# Side-chain changes in a minibinder against a BIG2 domain protein

The target was a BIG2 domain-containing protein from Longimicrobium, possibly a single domain of it. Its site ran across several strands and their adjoining loops, mixing acidic, polar and nonpolar side chains.

Target sequence: MFTETRKLINRAALVLAATAMLAACDDDGTGPDDHDHDEAAGLVILDQNNATVVSVNASRQVTGSLSVKAGQAKHLEVWFVAEDGDRFQPDGAEHTLDWTVANESIAVIDSHGDHMDLDGVAAGSTAVVFSILHGNHSDYDSPSIPITVTP

The starting design was a helical minibinder of 92 residues: SEEQERLLRLARSAIFRGRNLLRFYEGIEDEELIEEMEEIAERVRYVRRLLARAEEDGTEEAFRALREEWRRLAAMMVNFKERARAYYRRNR

In silico complex, binder last:
Amino acid sequence: MFTETRKLINRAALVLAATAMLAACDDDGTGPDDHDHDEAAGLVILDQNNATVVSVNASRQVTGSLSVKAGQAKHLEVWFVAEDGDRFQPDGAEHTLDWTVANESIAVIDSHGDHMDLDGVAAGSTAVVFSILHGNHSDYDSPSIPITVTP
Amino acid sequence: SEEQERLLRLARSAIFRGRNLLRFYEGIEDEELIEEMEEIAERVRYVRRLLARAEEDGTEEAFRALREEWRRLAAMMVNFKERARAYYRRNR
Repeated sequence: MFTETRKLINRAALVLAATAMLAACDDDGTGPDDHDHDEAAGLVILDQNNATVVSVNASRQVTGSLSVKAGQAKHLEVWFVAEDGDRFQPDGAEHTLDWTVANESIAVIDSHGDHMDLDGVAAGSTAVVFSILHGNHSDYDSPSIPITVTP
Repeated sequence: SEEQERLLRLARSAIFRGRNLLRFYEGIEDEELIEEMEEIAERVRYVRRLLARAEEDGTEEAFRALREEWRRLAAMMVNFKERARAYYRRNR
């Protein structure tokens, strides 16, 4: 799959989409178009108001952090971001969402399918890694995303 | 108390996640990781017993024991996940 820039991607994608459609009409016998789907290059985390509170770019740079008061819970929504900028979530069958909080004495994540809460256990600082699991492997592991639990 | 009820939820979550972790990695062949999985399995069972005791007795002592062992189980799972993922990256 190809690396793209935002402006060149939009213009090249428009031209390439027209070209690809013509190529797909002409000789689409090379197999399914599955080579560019499930590869995460980053992620974003949205709060209950759909505001982005964390983003991870393709260079693994983390912007933002997670915060919750001890004894309270905060709704989160995690979306992975493909190289082309599309946001997606794992399908829940072959690919599943997973997470690892480094110190669960400080914070815990509780998930019910596509709903996720950050539970503040005790004041302090920890971090979380979100992953896409496939078989016995992870297809993507985020960098550590800071979590602060306030008193 | 609210703190006690929260601890019960946290312990149940750790038990559930621990069982799923063991199921997810059940095919692993590295002897050290297998031993860690056996230790996690034993800790999951112990935390389940402490949870049941805390629910039945309701004493501060029972909840203190549950909290201590829940923290240990959570730490064991974090360390195991890091090593298991590194193992599979090396053996792809």

All structures and binding outcomes here were predicted by a model, and none was measured. Each variant was made from, and compared with, the best design so far, called the baseline. Residues belong to the binder unless marked as the target's.

## R92H

R92, in the terminal loop, lay against target H137 and hydrogen-bonded to the backbone of target S138. Note: R92H was expected to leave the complex about as strong, so the baseline stayed. The binder shifted, and histidine found no lasting partner, suggesting that these terminal contacts contributed little.

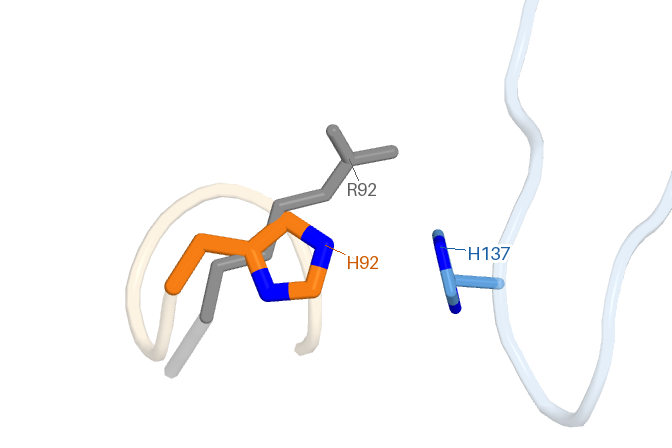
R92H near target H137, with the old side chain gray, the new one orange and target residues blue. Each close-up shows one of several predicted models, with close polar atoms joined by dashes; the description keeps to bonds found in a majority of the models.

## R17K

R17, on helix 1, formed a salt bridge with target E104. The R17K variant's predicted grip was looser than before, and it was dropped. The binder could no longer be placed reliably. Lysine kept the charge, so arginine's reach or its broader hydrogen-bonding group probably mattered.

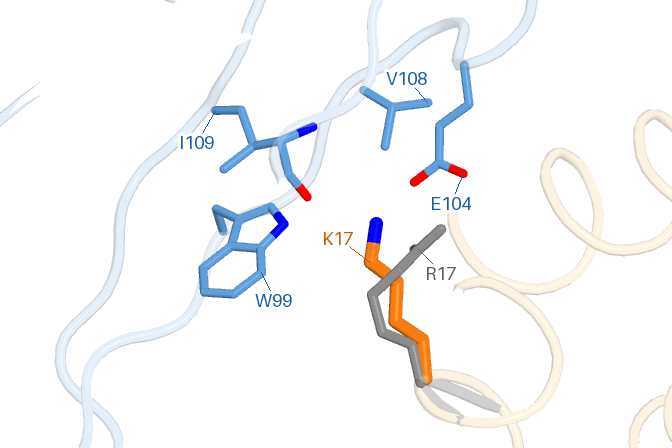
R17K laid onto the earlier pose, with target W99, E104, V108 and I109.

## Y88W

Y88, on helix 3, rested against target N136. With Y88W, the modelled complex held about as before, and tyrosine stayed. In a shifted pose, tryptophan hydrogen-bonded to target H137 and lay against target H137 and S138, while K81 gained packing with target T100. The larger ring apparently traded one loop contact for others of similar worth.

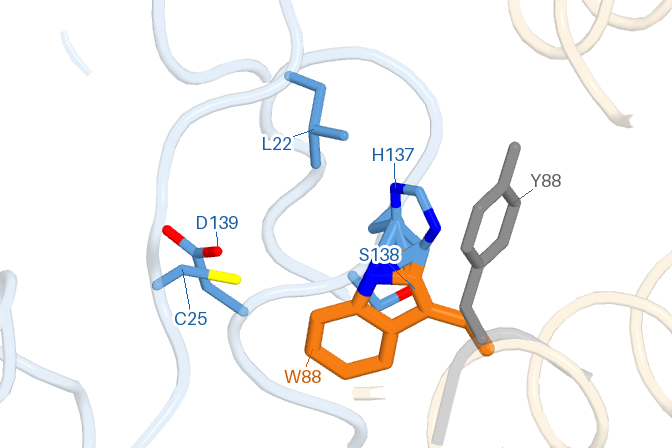
Y88W with target H137, S138 and D139.

## L21V

L21, on helix 1, had no consistent contact with the target. Note: L21V was expected to strengthen the complex greatly, and it entered the baseline. Valine had no regular partner either, but the pose moved and R17 gained a salt bridge with target D110. The smaller side chain may have let the helix settle differently, though its own contacts did not explain the gain.

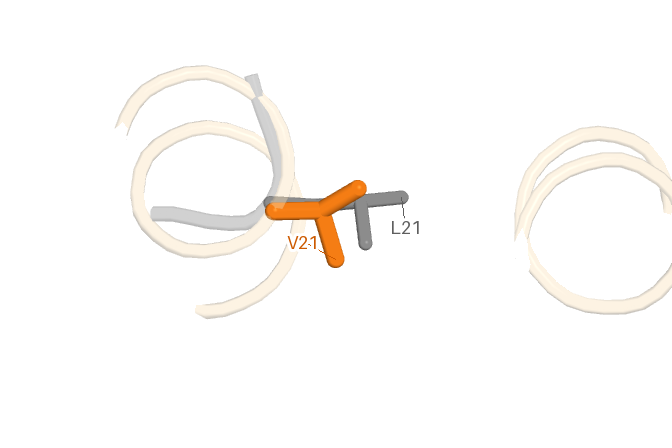
L21V, with no target residue near enough to draw.

## R9K

R9, on helix 1, paired with target D119. The R9K variant's computed grip was looser, so arginine stayed. Lysine bridged both target D110 and D119, but the binder moved, and S13 and R17 lost their bonds to target D110. The new salt bridge may have displaced more useful interactions.

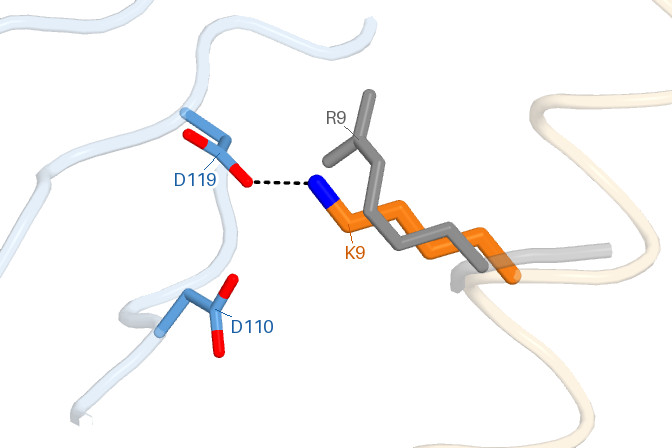
R9K with target D110 and D119.

## R85Q

R85, on helix 3, formed salt bridges with target D98 and D141 and a hydrogen bond with target S131. Owing to R85Q, the predicted complex weakened, and the change was discarded. In an altered pose, glutamine hydrogen-bonded to target S138 instead. A neutral amide probably could not replace a positive charge beside two carboxylates.

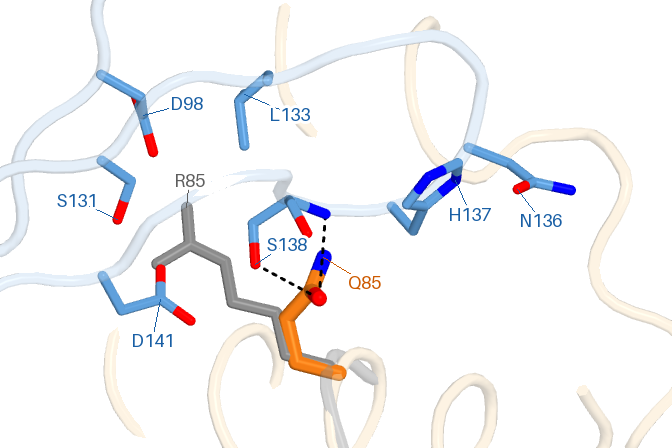
R85Q with target D98, S131, S138 and D141.

## S13I

S13, on helix 1, hydrogen-bonded to target D110. Note: S13I was expected to strengthen the complex, and it was carried forward. Isoleucine packed against target D110. As the binder shifted, R17 exchanged its bridge to that aspartate for a hydrogen bond to the backbone of target W99, and R92 settled against target H137. Nonpolar bulk seemed to suit this position better than a small hydroxyl.

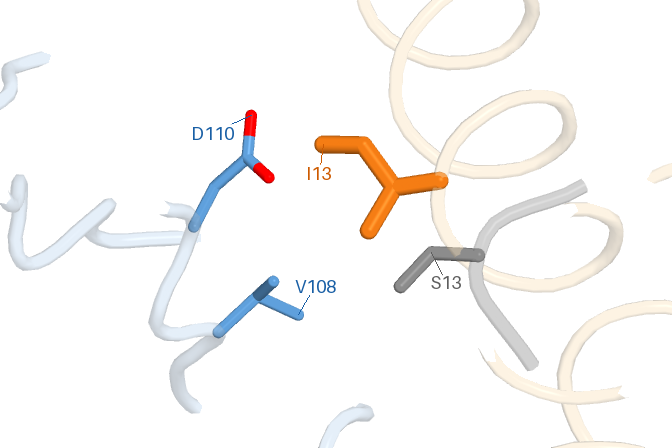
S13I with target V108 and D110.

## L22R

L22, on helix 1, made no lasting contact with the target. The L22R variant's predicted grip was far looser, and it was rejected. No dependable binding pose emerged, so contacts offered no explanation. Possibly the charge disrupted packing among the binder's own helices.

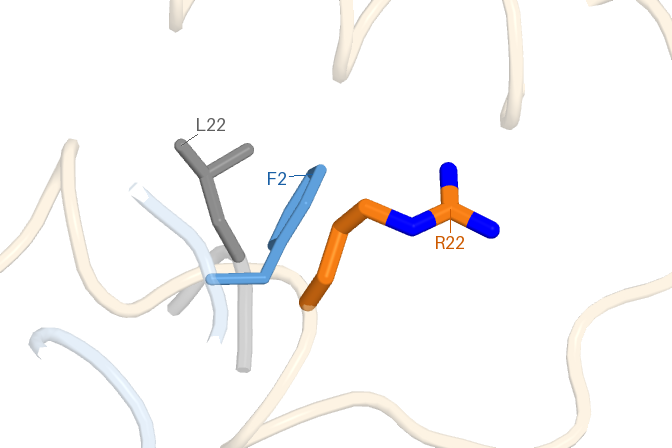
L22R laid onto the earlier pose, with target F2.

## R19E

R19, also on helix 1, lacked a regular target partner. With R19E, the computed complex remained about as strong, and the baseline stood. Glutamate likewise stayed unengaged, although the pose moved and V78 lost contact with target A102. The charge reversal was probably tolerated because it lay outside the interface.

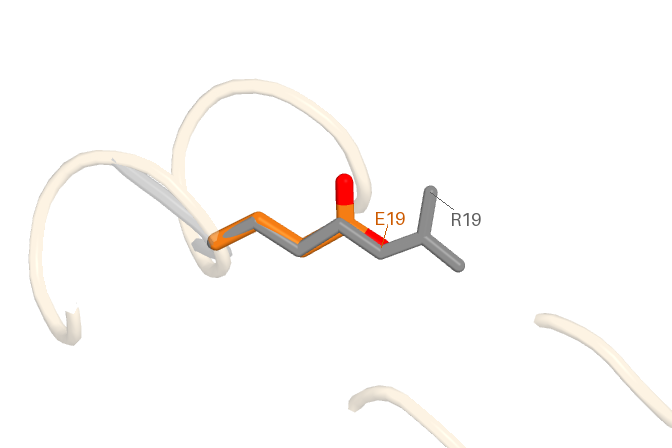
R19E, with no target residue close enough to show.

## R92Q

In this baseline, the terminal R92 packed against and hydrogen-bonded to target H137. Note: R92Q was expected to leave the complex essentially unchanged, and it was not adopted. Glutamine only grazed that histidine, while R6 lost its salt bridge to target D119 and V78 its contact with target A102. Again, the last residue seemed to matter little.

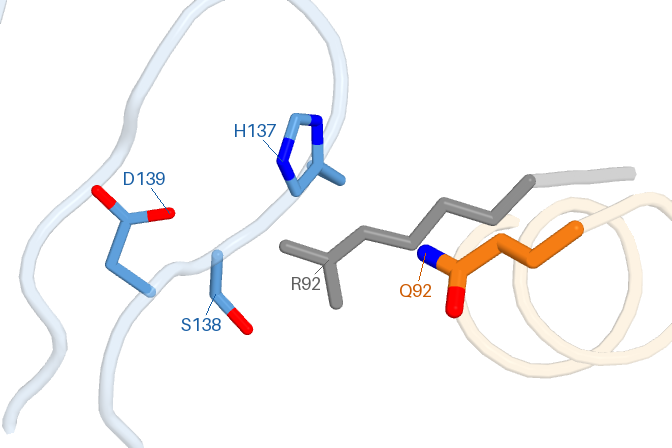
R92Q with target H137, S138 and D139.

## R71N

R71, on helix 3, just brushed target S105. The R71N variant's modelled grip was looser, so it was set aside. Asparagine packed against that serine, but the binder shifted, separating W70 from target E104, V78 from target A102 and R92 from target H137. These scattered losses probably outweighed the closer local fit.

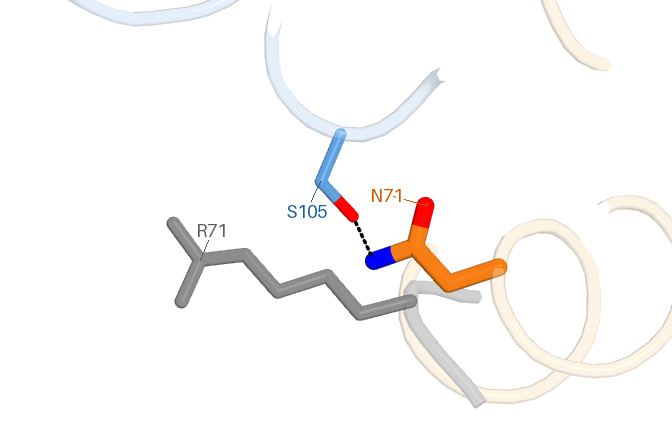
R71N beside target S105.

## R6N

Binder R6, early in helix 1, hydrogen-bonded to the backbone of target G71 and G120, lay against the former, and formed a salt bridge with target D119. Owing to R6N, the predicted complex weakened sharply, and arginine was retained. The binder's placement became uncertain. Short and neutral, asparagine presumably could not span those partners.

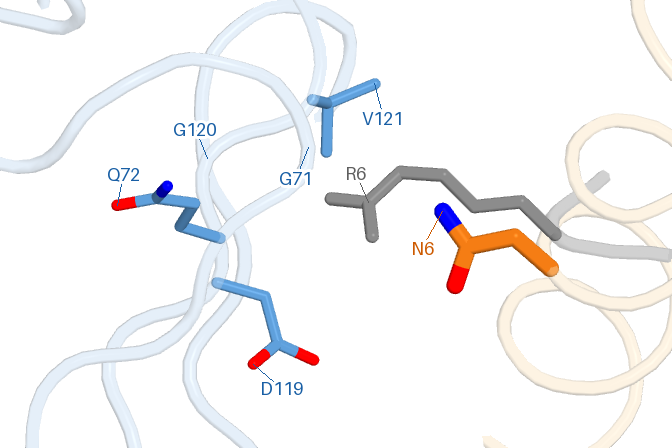
R6N with target G71, D119 and G120.

## R6L+R23Y

Both changes fell on helix 1, where R6 held target G71, D119 and G120, and R23 skimmed target I9 and N10. The R6L+R23Y variant's computed grip was far looser, and neither change was kept. Leucine only grazed target G120 and V121, and tyrosine had no stable partner. In the shifted pose, R9 gained a bridge to target D110 and V78 left target A102. Losing R6 was the likelier cause, though R23Y was not tested alone.

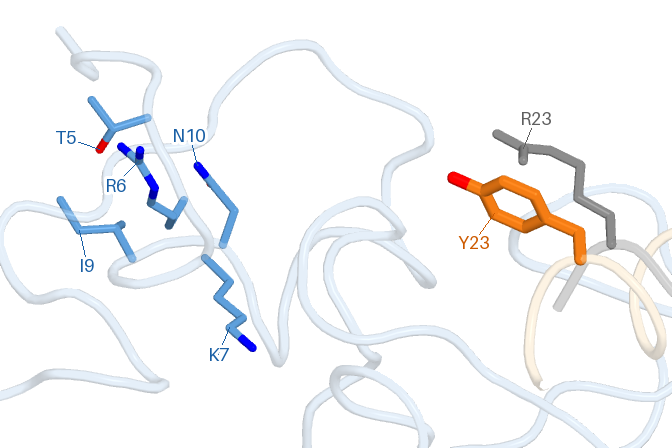
R23Y with target T5, R6, K7, I9 and N10.

## R6Y

Here tyrosine replaced the arginine that linked target G71, D119 and G120. Note: R6Y was expected to weaken the complex greatly, and the baseline stayed. No reliable pose was found. Amide, aliphatic and aromatic replacements had all fared poorly, suggesting a need for arginine's combination of charge, length and hydrogen-bond donors.

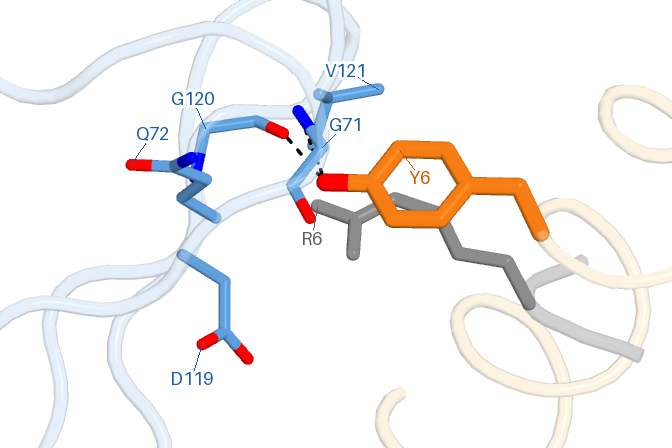
R6Y with target G71, D119 and G120.

## F24I

F24, on helix 1, lay against target L133, G135 and N136. The F24I variant's predicted grip was tighter, and it became the baseline. Isoleucine touched only target N136, but as the pose adjusted, Y25 packed against that asparagine and Y88 hydrogen-bonded to it, while V78 left target A102. Removing the ring may have let neighbouring side chains approach the loop.

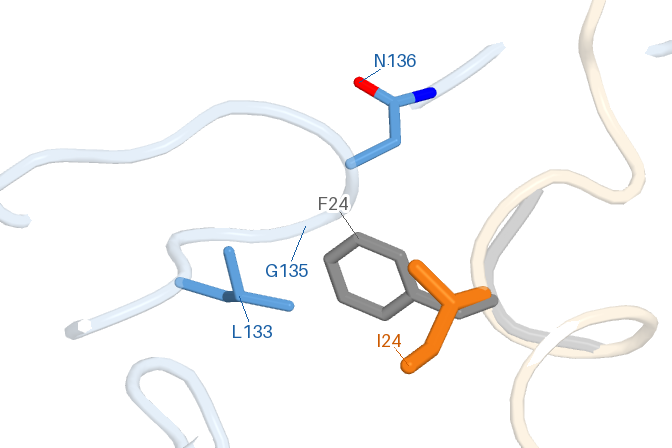
F24I with target L133, G135 and N136.

## I13H

I13 now sat against target V108 and D110. Owing to I13H, the modelled complex weakened severely, so isoleucine remained. Histidine packed against and hydrogen-bonded to target D110 but lost the valine. Serine and histidine both offered a hydrogen bond and both trailed isoleucine, so nonpolar packing probably counted for more here.

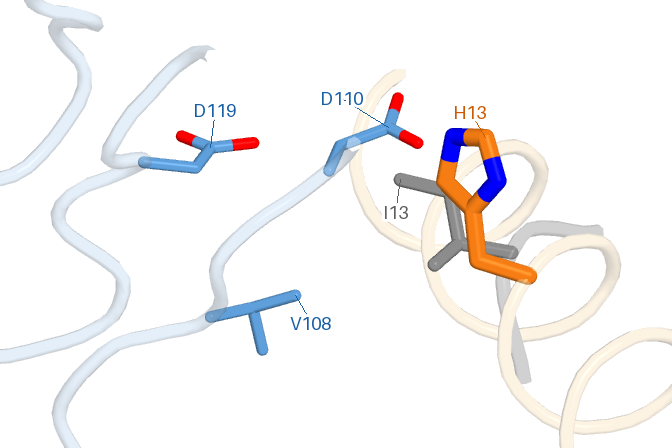
I13H with target V108, D110 and D119.

## N20E+M77R

Neither N20 on helix 1 nor M77 on helix 3 consistently touched the target. Note: N20E+M77R was expected to strengthen the complex, and both changes joined the baseline. R77 formed a salt bridge with target E104, and the shifted pose brought W70 against target V108 and V121. E20 sat near target D98, a potentially repulsive pairing. The new bridge and packing plausibly helped, but neither change could be credited alone.

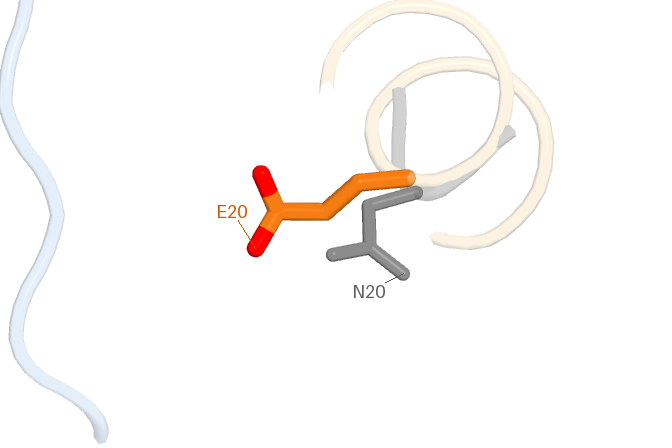
N20E, with no target residue near enough to draw.

## L10R+Y25F

On helix 1, L10 nestled against target V108 and V121, and Y25 against target N136. The L10R+Y25F variant's predicted grip was far looser, and it was dropped. The binder could not be positioned with confidence. Forcing a charge against two valines seemed costlier than removing a hydroxyl, although the two effects were not separated.

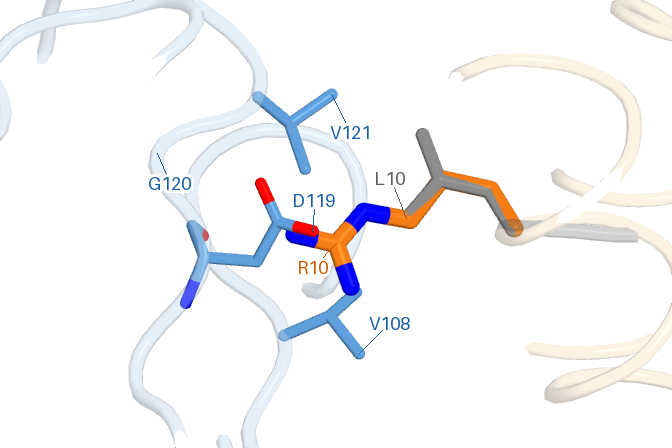
L10R laid onto the earlier pose, with target V108, D119, G120 and V121.

## The final design and what the target favored

The best design carried S13I+N20E+L21V+F24I+M77R and was predicted to bind far better than the start, with a confidently modelled interface.

Final sequence: SEEQERLLRLARIAIFRGREVLRIYEGIEDEELIEEMEEIAERVRYVRRLLARAEEDGTEEAFRALREEWRRLAAMRVNFKERARAYYRRNR

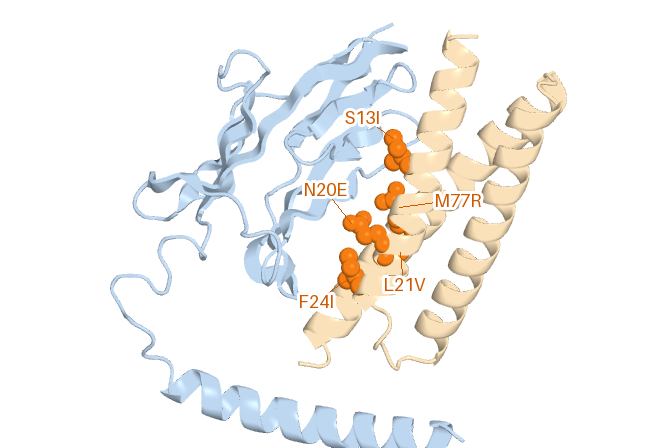
The final complex, with the target pale blue, the binder pale orange and side chains that differ from the start as orange spheres.

The predictions favored long, positive side chains facing the target's acidic residues. On helix 1, R6 and R9 met target D119, and R17 met target D98 and the backbone of target W99. On helix 3, R77 met target E104, K81 met target D98, and R85 met target D98 and D141. Charge alone seemed insufficient, since lysine fell short of arginine at positions 9 and 17.

They also favored nonpolar cover over target V108 and V121, shared among L10, I13 and W70. Around target N136, isoleucine was preferred to phenylalanine at position 24, with Y25 and Y88 alongside. Even without steady target contact, valine was preferred at position 21 and leucine at 22, whereas positions 19 and 92 tolerated the changes tried.

The predictions argued against replacing binder R6, neutralizing R85, shortening R71 to asparagine, placing a polar residue at position 13, or putting arginine at position 22 and, less certainly, position 10.